Student: The target is a zinc finger CGNR domain-containing protein from Pseudonocardiaceae.

Target sequence: MGFIGNILDMAAPPSDARAPAPPPLDALQSLVNTWFGRVTTGEGDEGLQSPADLARWCRERGTDIADREVAGPDLEVARAVREGIRAALARHNDAEQPADVAALDRLDQVAAGLQLHTAFDGGGSGPRLEPHDSTPVRRLMATLLGTAVLADRDRTWQRLKVCREPRCRAAFYDTSRNNSGVWCSMSACGAAAKQRAFVERRRAKNAAARRAAAP

Starting minibinder: GMTREERREALDELLKKAVERARRKGVSRDEARFALAHIVTYFELLGLVPSEDARRSLRRARRAFDAIVDAA

This is the structural model for those sequences.
């Protein structure tokens, strides 16, 4: 018992994850993080497996929607928006992958159907962008894309990033002074990256030795 | 040295503490899922638990958090 307690006391727990992005960027971060990879296994952790999962996620973001109100294609739309946004965020810290090209192309195709219009008559709030769509999911997705556009203007967009660990790719918000964060967690993904680099250097050294010894 | 079972028990204890912290802070289901996965990854990277034990412990911790959130 004391032995276990000593290990826990001496090791920094990975529970010190970064603070979430400020609203409204927190919704974009949350959408992206409905999927992330586990760095040790490479296995994906998919949170939007069904229309019911998507409806629950929307309700947790404040969109009053019943499970039955999720239209058939809405799950695919939400996943396309998710992966397109992930691909866009990966550019902010050199975390791009080859599949990101297709994800951004898919996002542009979907976004053509997720239209926003200007509005001046709402509740004394001043001018705003409103979604123009018949389903609550598609309206929410359009609003999230509008959020990204507005966040780019105030420079908070560049601080929303994808973990540079290739098998993780979770979204995180970088509050570091120099905007220099690259991993969602130093104790997990930073450590995994260092371990991988060490292994790759050893493999390269061993392969070079084999080539040098070949007849 | 610690046995495999003792190391798994240490992981489960840390996950219980993380579930309780997430409940107190009112973090979202996605944030909790992410935090719990990172704890498990940390133990795996240190070589303290095999992936089989990590996977089982993570599943239990997530169910515990989901039960708390769904009851509220």
């Amino acid at each position: 018992m004391g032995f276990i307690g000593n290990i826990l006391d001496m090791a920094a727990p990975p529970s010190d994850a970064r603070a979430p992005a400020p609203p409204p960027l927190d919704a974009l971060q949350s959408l992206v993080n409905t999927w992330f990879g586990r760095v040790t296994t490479g296995e994906g952790d998919e949170g939007l497996q069904s229309p019911a999962d998507l409806a629950r996620w929307c309700r947790e973001r404040g969109t009053d929607i019943a499970d039955r109100e999720v239209a058939g294609p809405d799950l695919e739309v939400a996943r396309a928006v998710r992966e397109g946004i992930r691909a866009a965020l990966a550019r902010h810290n050199d975390a791009e992958q080859p599949a990101d090209v297709a994800a951004l192309d898919r996002l542009d195709q979907v976004a053509a159907g997720l239209q926003l219009h200007t509005a001046f008559d709402g509740g004394g709030s001043g001018p705003r962008l409103e979604p123009h769509d018949s389903t609550p999911v598609r309206r929410l997705m359009a609003t999230l894309l509008g959020t990204a556009v507005l966040a780019d203007r105030d420079r908070t967009w560049q601080r929303l990033k994808v973990c540079r660990e290739p098998r993780c790719r979770a979204a995180f918000y970088d509050t570091s002074r120099n905007n220099s964060g690259v991993w969602c967690s130093m104790s997990a993904c930073g450590a995994a990256a260092k371990q991988r680099a060490f292994v790759e250097r050893r493999r390269a050294k061993n392969a070079a030795a084999r080539r040098a010894a070949a007849p | 040295g610690m046995t495999r079972e003792e190391r798994r028990e240490a992981l489960d204890e840390l996950l219980k503490k993380a579930v309780e912290r997430a409940r107190r802070k009112g973090v979202s289901r996605d944030e909790a899922r992410f935090a719990l996965a990172h704890i498990v990854t940390y133990f795996e990277l240190l070589g303290l638990v095999p992936s089989e034990d990590a996977r089982r412990s993570l599943r239990r911790a997530r169910r515990a958090f989901d039960a708390i959130v769904d009851a509220a």

All structures and binding effects here are computed, and would need confirming by experiment.

Would E44N/L58Q be considered an affinity-maturing change to the starting binder?

Tutor: No, it sharply erodes predicted affinity. Glu44, on binder helix 2, forms a salt bridge with target Arg38 and a hydrogen bond to target Thr40, while Leu58 on helix 3 only grazes that arginine. Losing the acid is a plausible cause, but the edits come together and the candidate cannot be placed reliably on the target.

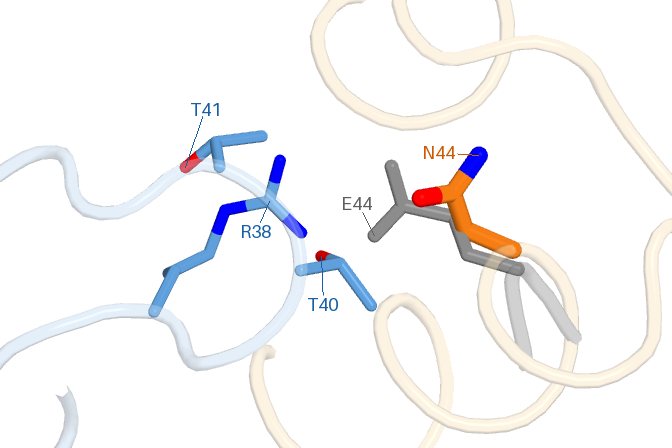
E44N overlaid on the starting pose near target Arg38, Thr40 and Thr41, with the old side chain gray, the new one orange and target residues blue. Here and below, any dashes link polar atoms that lie close in one sampled model; only those that persist from model to model count as bonds in the text.

Student: Does the F34H variant bind less well than the running best?

Tutor: No, it is predicted to bind better, and becomes the running best. His34 on helix 2 rests against target Phe36, Ala170 and Cys184, just as phenylalanine does, and binder Thr41 gains a hydrogen bond to target Arg38. A smaller, more polar ring may suit this patch.

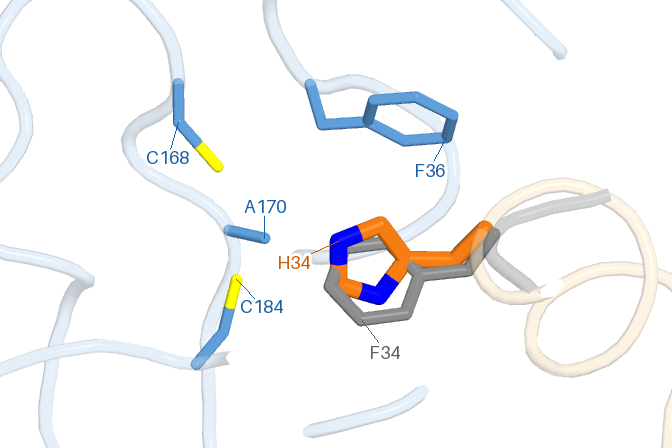
F34H beside target Phe36, Cys168, Ala170 and Cys184.

Student: Can E44A be regarded as beneficial for engaging the target?

Tutor: No, it is predicted to be highly detrimental, leaving no dependable binding arrangement. Alanine can neither pair with target Arg38 nor offer a side-chain hydrogen bond to target Thr40. This single edit shows that the running best leans heavily on Glu44.

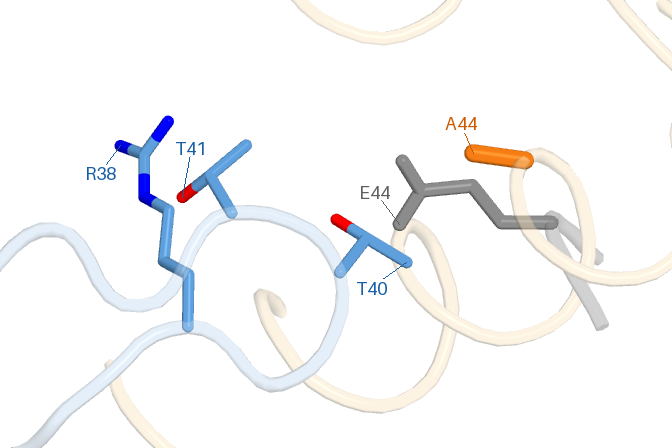
E44A near target Arg38, Thr40 and Thr41.

Student: Would R29E/R55Q mature affinity?

Tutor: No, computed affinity falls steeply. Binder Arg29 on helix 2 pairs with target Glu60, and Arg55 on helix 3 with target Glu43. The candidate reverses one charge and removes the other, and its position becomes uncertain. Either edit could be responsible.

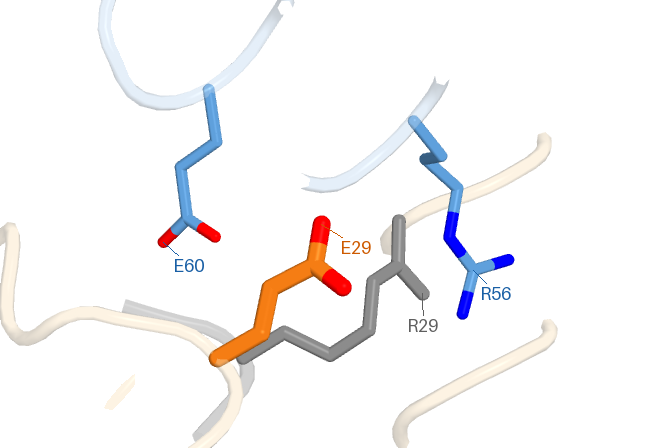
R29E beside target Arg56 and Glu60.

Student: Does the D30E variant bind less well than the running best?

Tutor: No, modelled binding improves, so the edit is kept. Asp30 on helix 2 hydrogen-bonds to target Ser30 and Trp57. Glutamate keeps the serine bond, lies against target Asn33 and forms a salt bridge with target Arg61. Its extra reach seems to outweigh losing the tryptophan bond and approaching the target's negative Glu60.

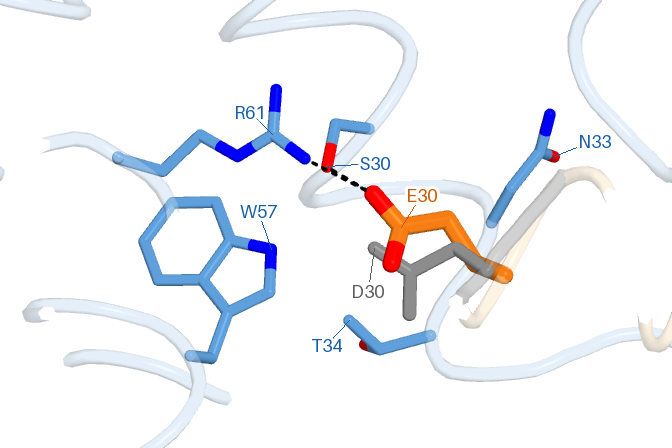
D30E among target Ser30, Asn33, Thr34, Trp57 and Arg61.

Student: Is R29E alone beneficial for engagement?

Tutor: No, it is severely detrimental in the prediction, with no trustworthy placement. Binder Arg29 sits near the target's positive Arg56, so an acid might look attractive. But it also pairs with target Glu60, and turning that attraction into repulsion probably costs much more.

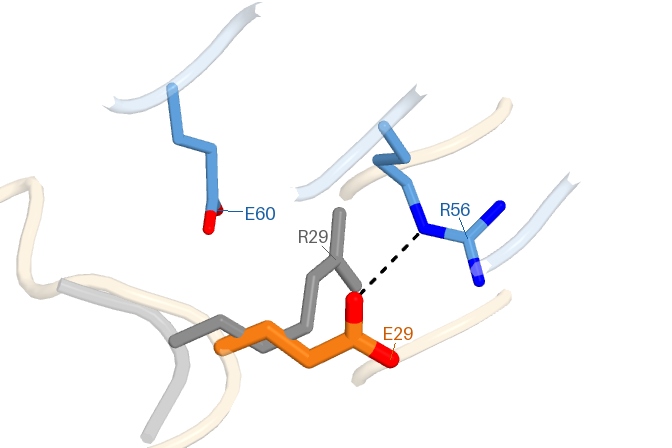
R29E with target Arg56 and Glu60.

Student: Would R33H/Y42T count as affinity-maturing?

Tutor: No, predicted affinity stays flat, and neither helix 2 edit is kept. His33 gives up arginine's salt bridge to target Asp45 and only brushes target Phe36, suggesting that this bridge is dispensable. Binder residue 42 skims target Met10 and Ser187 with either side chain.

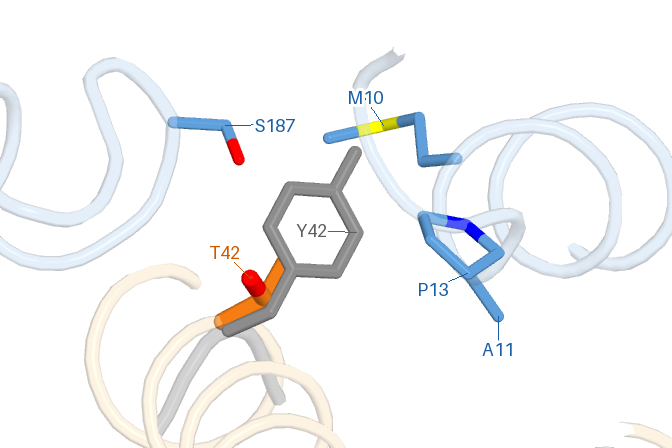
Y42T near target Met10, Ala11, Pro13 and Ser187.

Student: Does the I39G/T41G variant bind less well than the running best?

Tutor: Yes, it is expected to bind less well. Binder Thr41 nestles against target Val39 and Ala188, packing that glycine largely loses, while binder Ile39 has only a faint contact with target Pro13 to give up. Two glycines may also destabilize helix 2, and their effects cannot be separated.

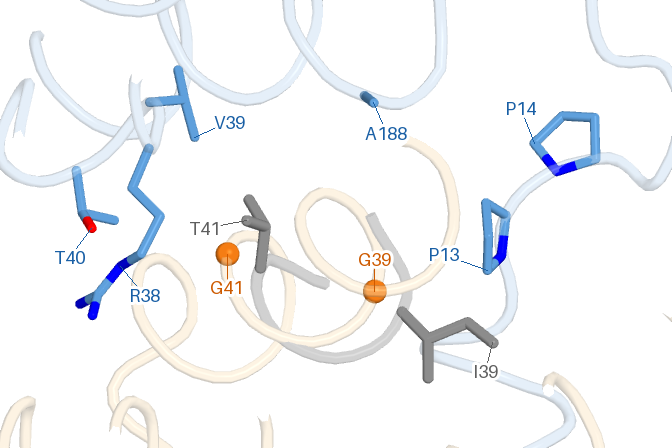
I39G/T41G with target Pro13, Pro14, Arg38, Val39, Thr40 and Ala188.

Student: Can the reversion H34F be regarded as beneficial?

Tutor: No, it is computed to be detrimental. Both rings meet target Phe36, Ala170 and Cys184, so those contacts do not explain the difference. Some packing elsewhere disappears, including binder Thr41 against target Ala188. The preference for histidine holds with Glu30 in the binder.

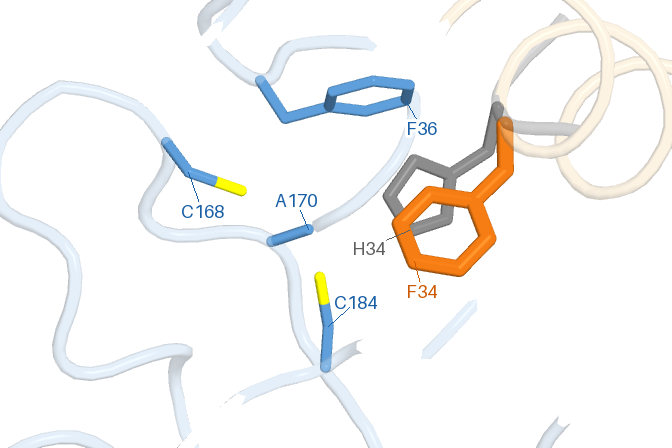
H34F beside target Phe36, Cys168, Ala170 and Cys184.

Student: Would H38Q/T41D be an affinity-maturing change?

Tutor: Yes, predicted affinity rises, and both edits join the running best. Binder Asp41 lies along target Arg38, Val39 and Thr40, making a salt bridge to the arginine and a hydrogen bond to the valine's backbone. Binder Glu44 meanwhile loses its own bridge and hydrogen bond. Binder Gln38 still touches target Ala188 but leaves Cys184 and Ser185. Asp41 may be the better-placed partner for the arginine, though neither edit is tested alone.

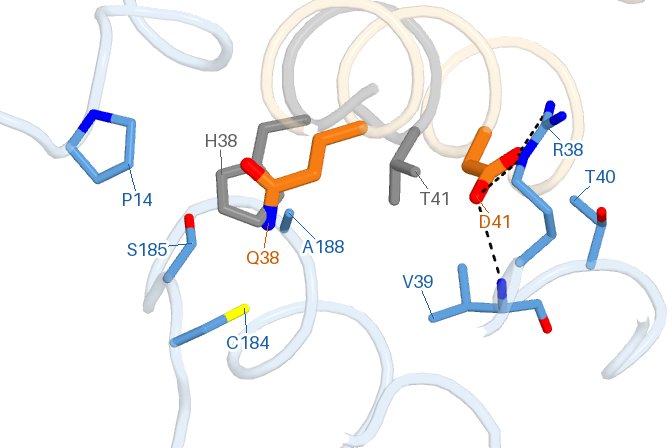
H38Q/T41D with target Pro14, Arg38, Val39, Thr40, Cys184, Ser185 and Ala188.

Student: Does the M2L variant bind less well than the running best?

Tutor: No, about as well by prediction, and it is not adopted. Met2, in the binder's opening loop, leans on target Phe3, whereas leucine finds no lasting partner. That contact apparently contributes little.

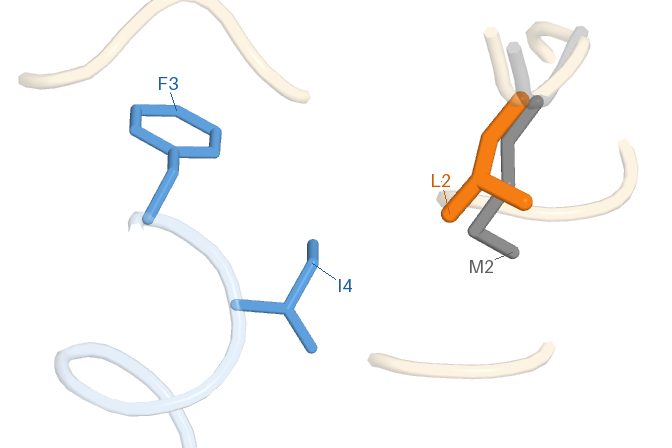
M2L near target Phe3 and Ile4.

Student: Is R21E beneficial for engaging the target?

Tutor: No, its computed effect is inconsequential, so Arg21 stays. On helix 1, it only grazes target Pro13. Glutamate sits more closely against that proline, but neither has a charged target partner, which may explain why the reversal is tolerated.

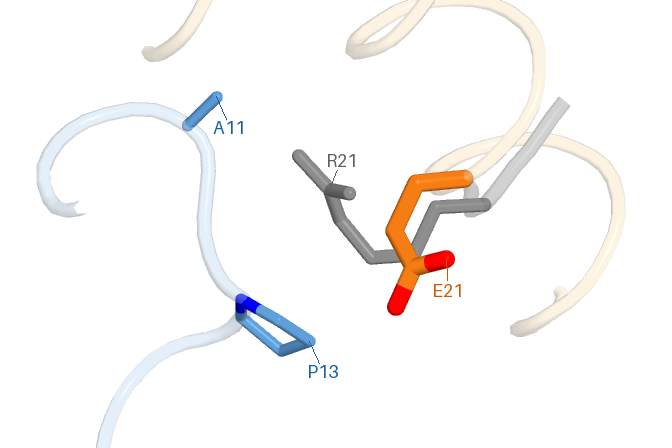
R21E beside target Ala11 and Pro13.

Student: Would Y42L/R62M mature affinity?

Tutor: No, it erodes predicted affinity. In the running best, Tyr42 rests on target Met10, and Arg62 on helix 3 pairs with target Asp45. Leu42 merely brushes target Ser187 and Ala191, and Met62 makes no consistent contact. Either loss could matter.

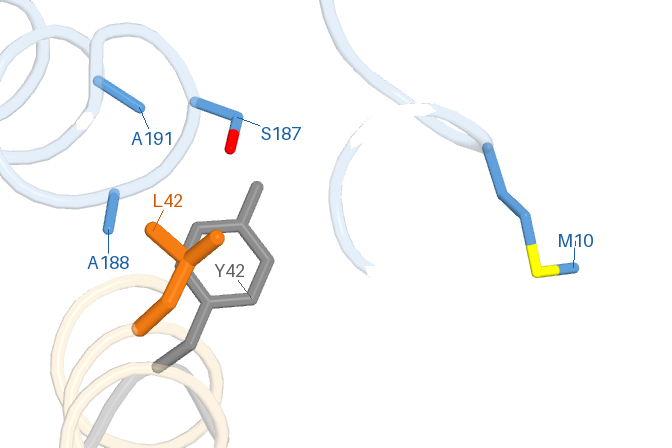
Y42L among target Met10, Ser187, Ala188 and Ala191.

Student: Does the L48Y variant bind less well than the running best?

Tutor: No, modelled binding is much the same, and the edit is set aside. Leu48, in a binder loop, hardly reaches target Phe3 and Ile7. Tyrosine settles against target Ile4 and Ile7, but this added hydrophobic contact brings no evident reward.

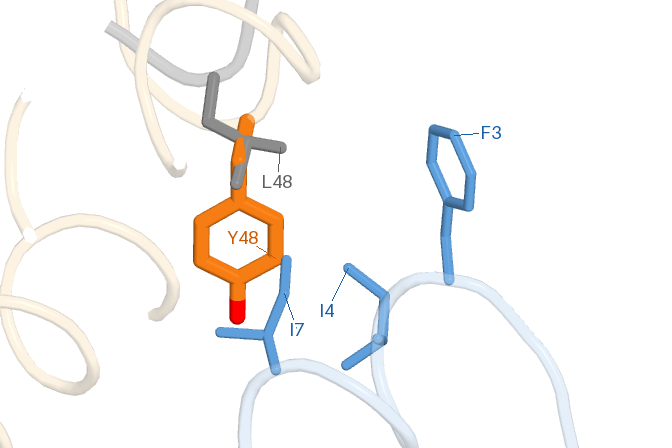
L48Y near target Phe3, Ile4 and Ile7.

Student: Can H34Y be regarded as beneficial?

Tutor: No, it is predicted to be detrimental. Tyrosine retains histidine's contacts and adds target Cys168. Since both phenylalanine and the more polar tyrosine fare worse than histidine, size may matter more than polarity here.

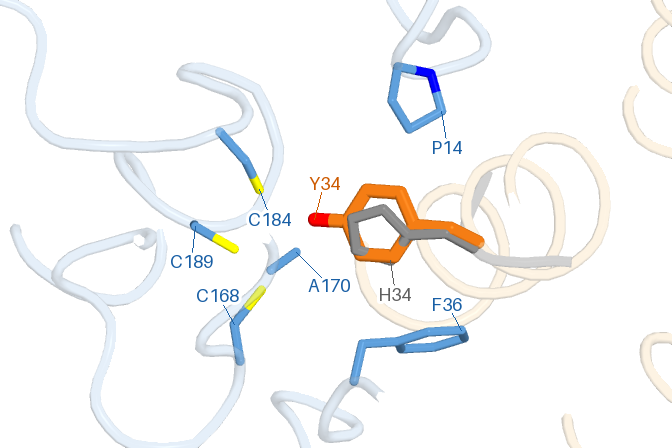
H34Y with target Pro14, Phe36, Cys168, Ala170, Cys184 and Cys189.

Student: Would R62F be considered affinity-maturing?

Tutor: No, expected affinity stays level, and Arg62 remains. Phenylalanine lies against target Asp45 without a salt bridge, while binder Glu44 regains its bridge to target Arg38, perhaps compensating. This points toward Y42L as the trouble in Y42L/R62M, although methionine need not behave like phenylalanine.

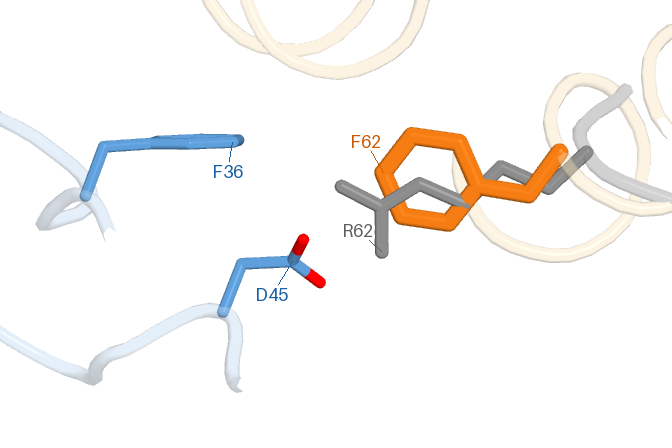
R62F beside target Phe36 and Asp45.

Student: Does the E30S/H34V variant bind less well than the running best?

Tutor: No, it is predicted to bind about as well, and is not carried forward. The new serine hydrogen-bonds to the backbone of target Ser30 and removes a negative charge near target Glu60. Val34 keeps target Phe36 and Ala170, trading Cys184 for Asn33, and binder Glu31 gains hydrogen bonds to target Gln29 and Asn33. This fits a preference for compact residues at binder position 34, though the edits could offset each other.

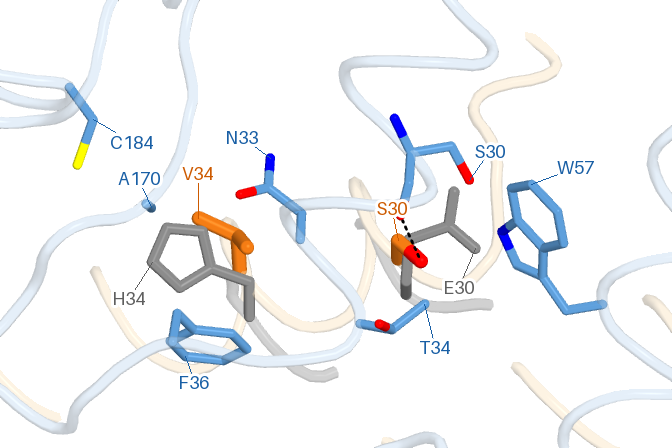
E30S/H34V among target Ser30, Asn33, Thr34, Phe36, Trp57, Ala170 and Cys184.

Student: Is A10K/R29V beneficial for engagement?

Tutor: No, it is strongly detrimental to predicted binding, and the binder shifts position. Val29 touches target Glu60 but cannot form a salt bridge. On helix 1, Ala10 skims target Ile4, while Lys10 finds no stable contact. Given the result for R29E, losing Arg29 is the likelier cause, but A10K may contribute.

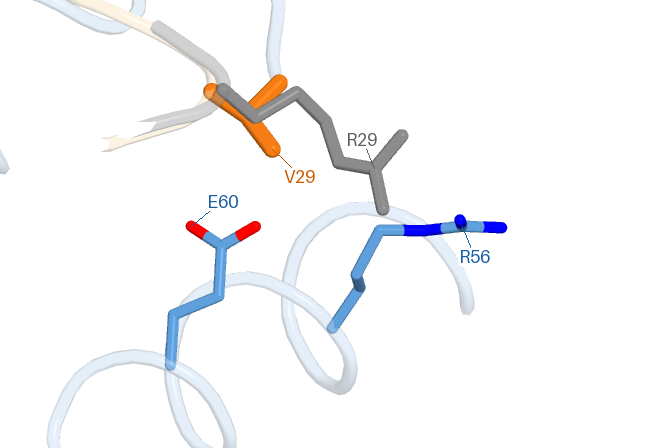
R29V beside target Arg56 and Glu60.

Student: Which design is best overall?

Tutor: The one carrying D30E/F34H/H38Q/T41D. It is predicted to bind far better than the start, with a confidently modelled interface.

Its sequence: GMTREERREALDELLKKAVERARRKGVSREEARHALAQIVDYFELLGLVPSEDARRSLRRARRAFDAIVDAA

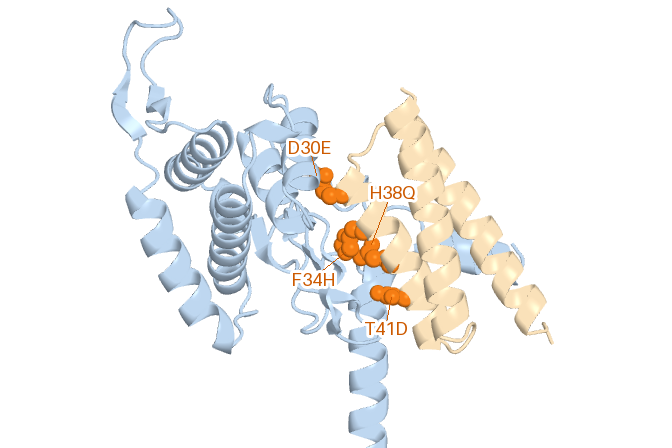
The final complex, with the target pale blue, the binder pale orange and side chains that differ from the start as orange spheres.

Student: What does this target want from a binder?

Tutor: The predictions favor an interface carried by helix 2, with well-placed charges. They favor arginine at binder position 29, facing target Glu60, and acidic side chains facing target Arg38 through Thr40. Glu44 is critical while binder residue 41 is threonine. Asp41, introduced alongside Gln38, then takes over the salt bridge, and whether Glu44 is still needed afterward is untested.

At binder position 30, glutamate is favored over aspartate, although its bridge to target Arg61 does not persist in the final design. At position 34, histidine suits the patch of target Phe36, Ala170 and Cys184. Serine and valine together are also tolerated at these two positions.

The predictions argue against replacing binder Arg29, putting larger rings at 34, placing glycines at both 39 and 41, or combining Leu42 with Met62. Single edits at 2, 21, 48 and 62 change little, so the priority is matching the target's charges along helix 2 while keeping position 34 compact.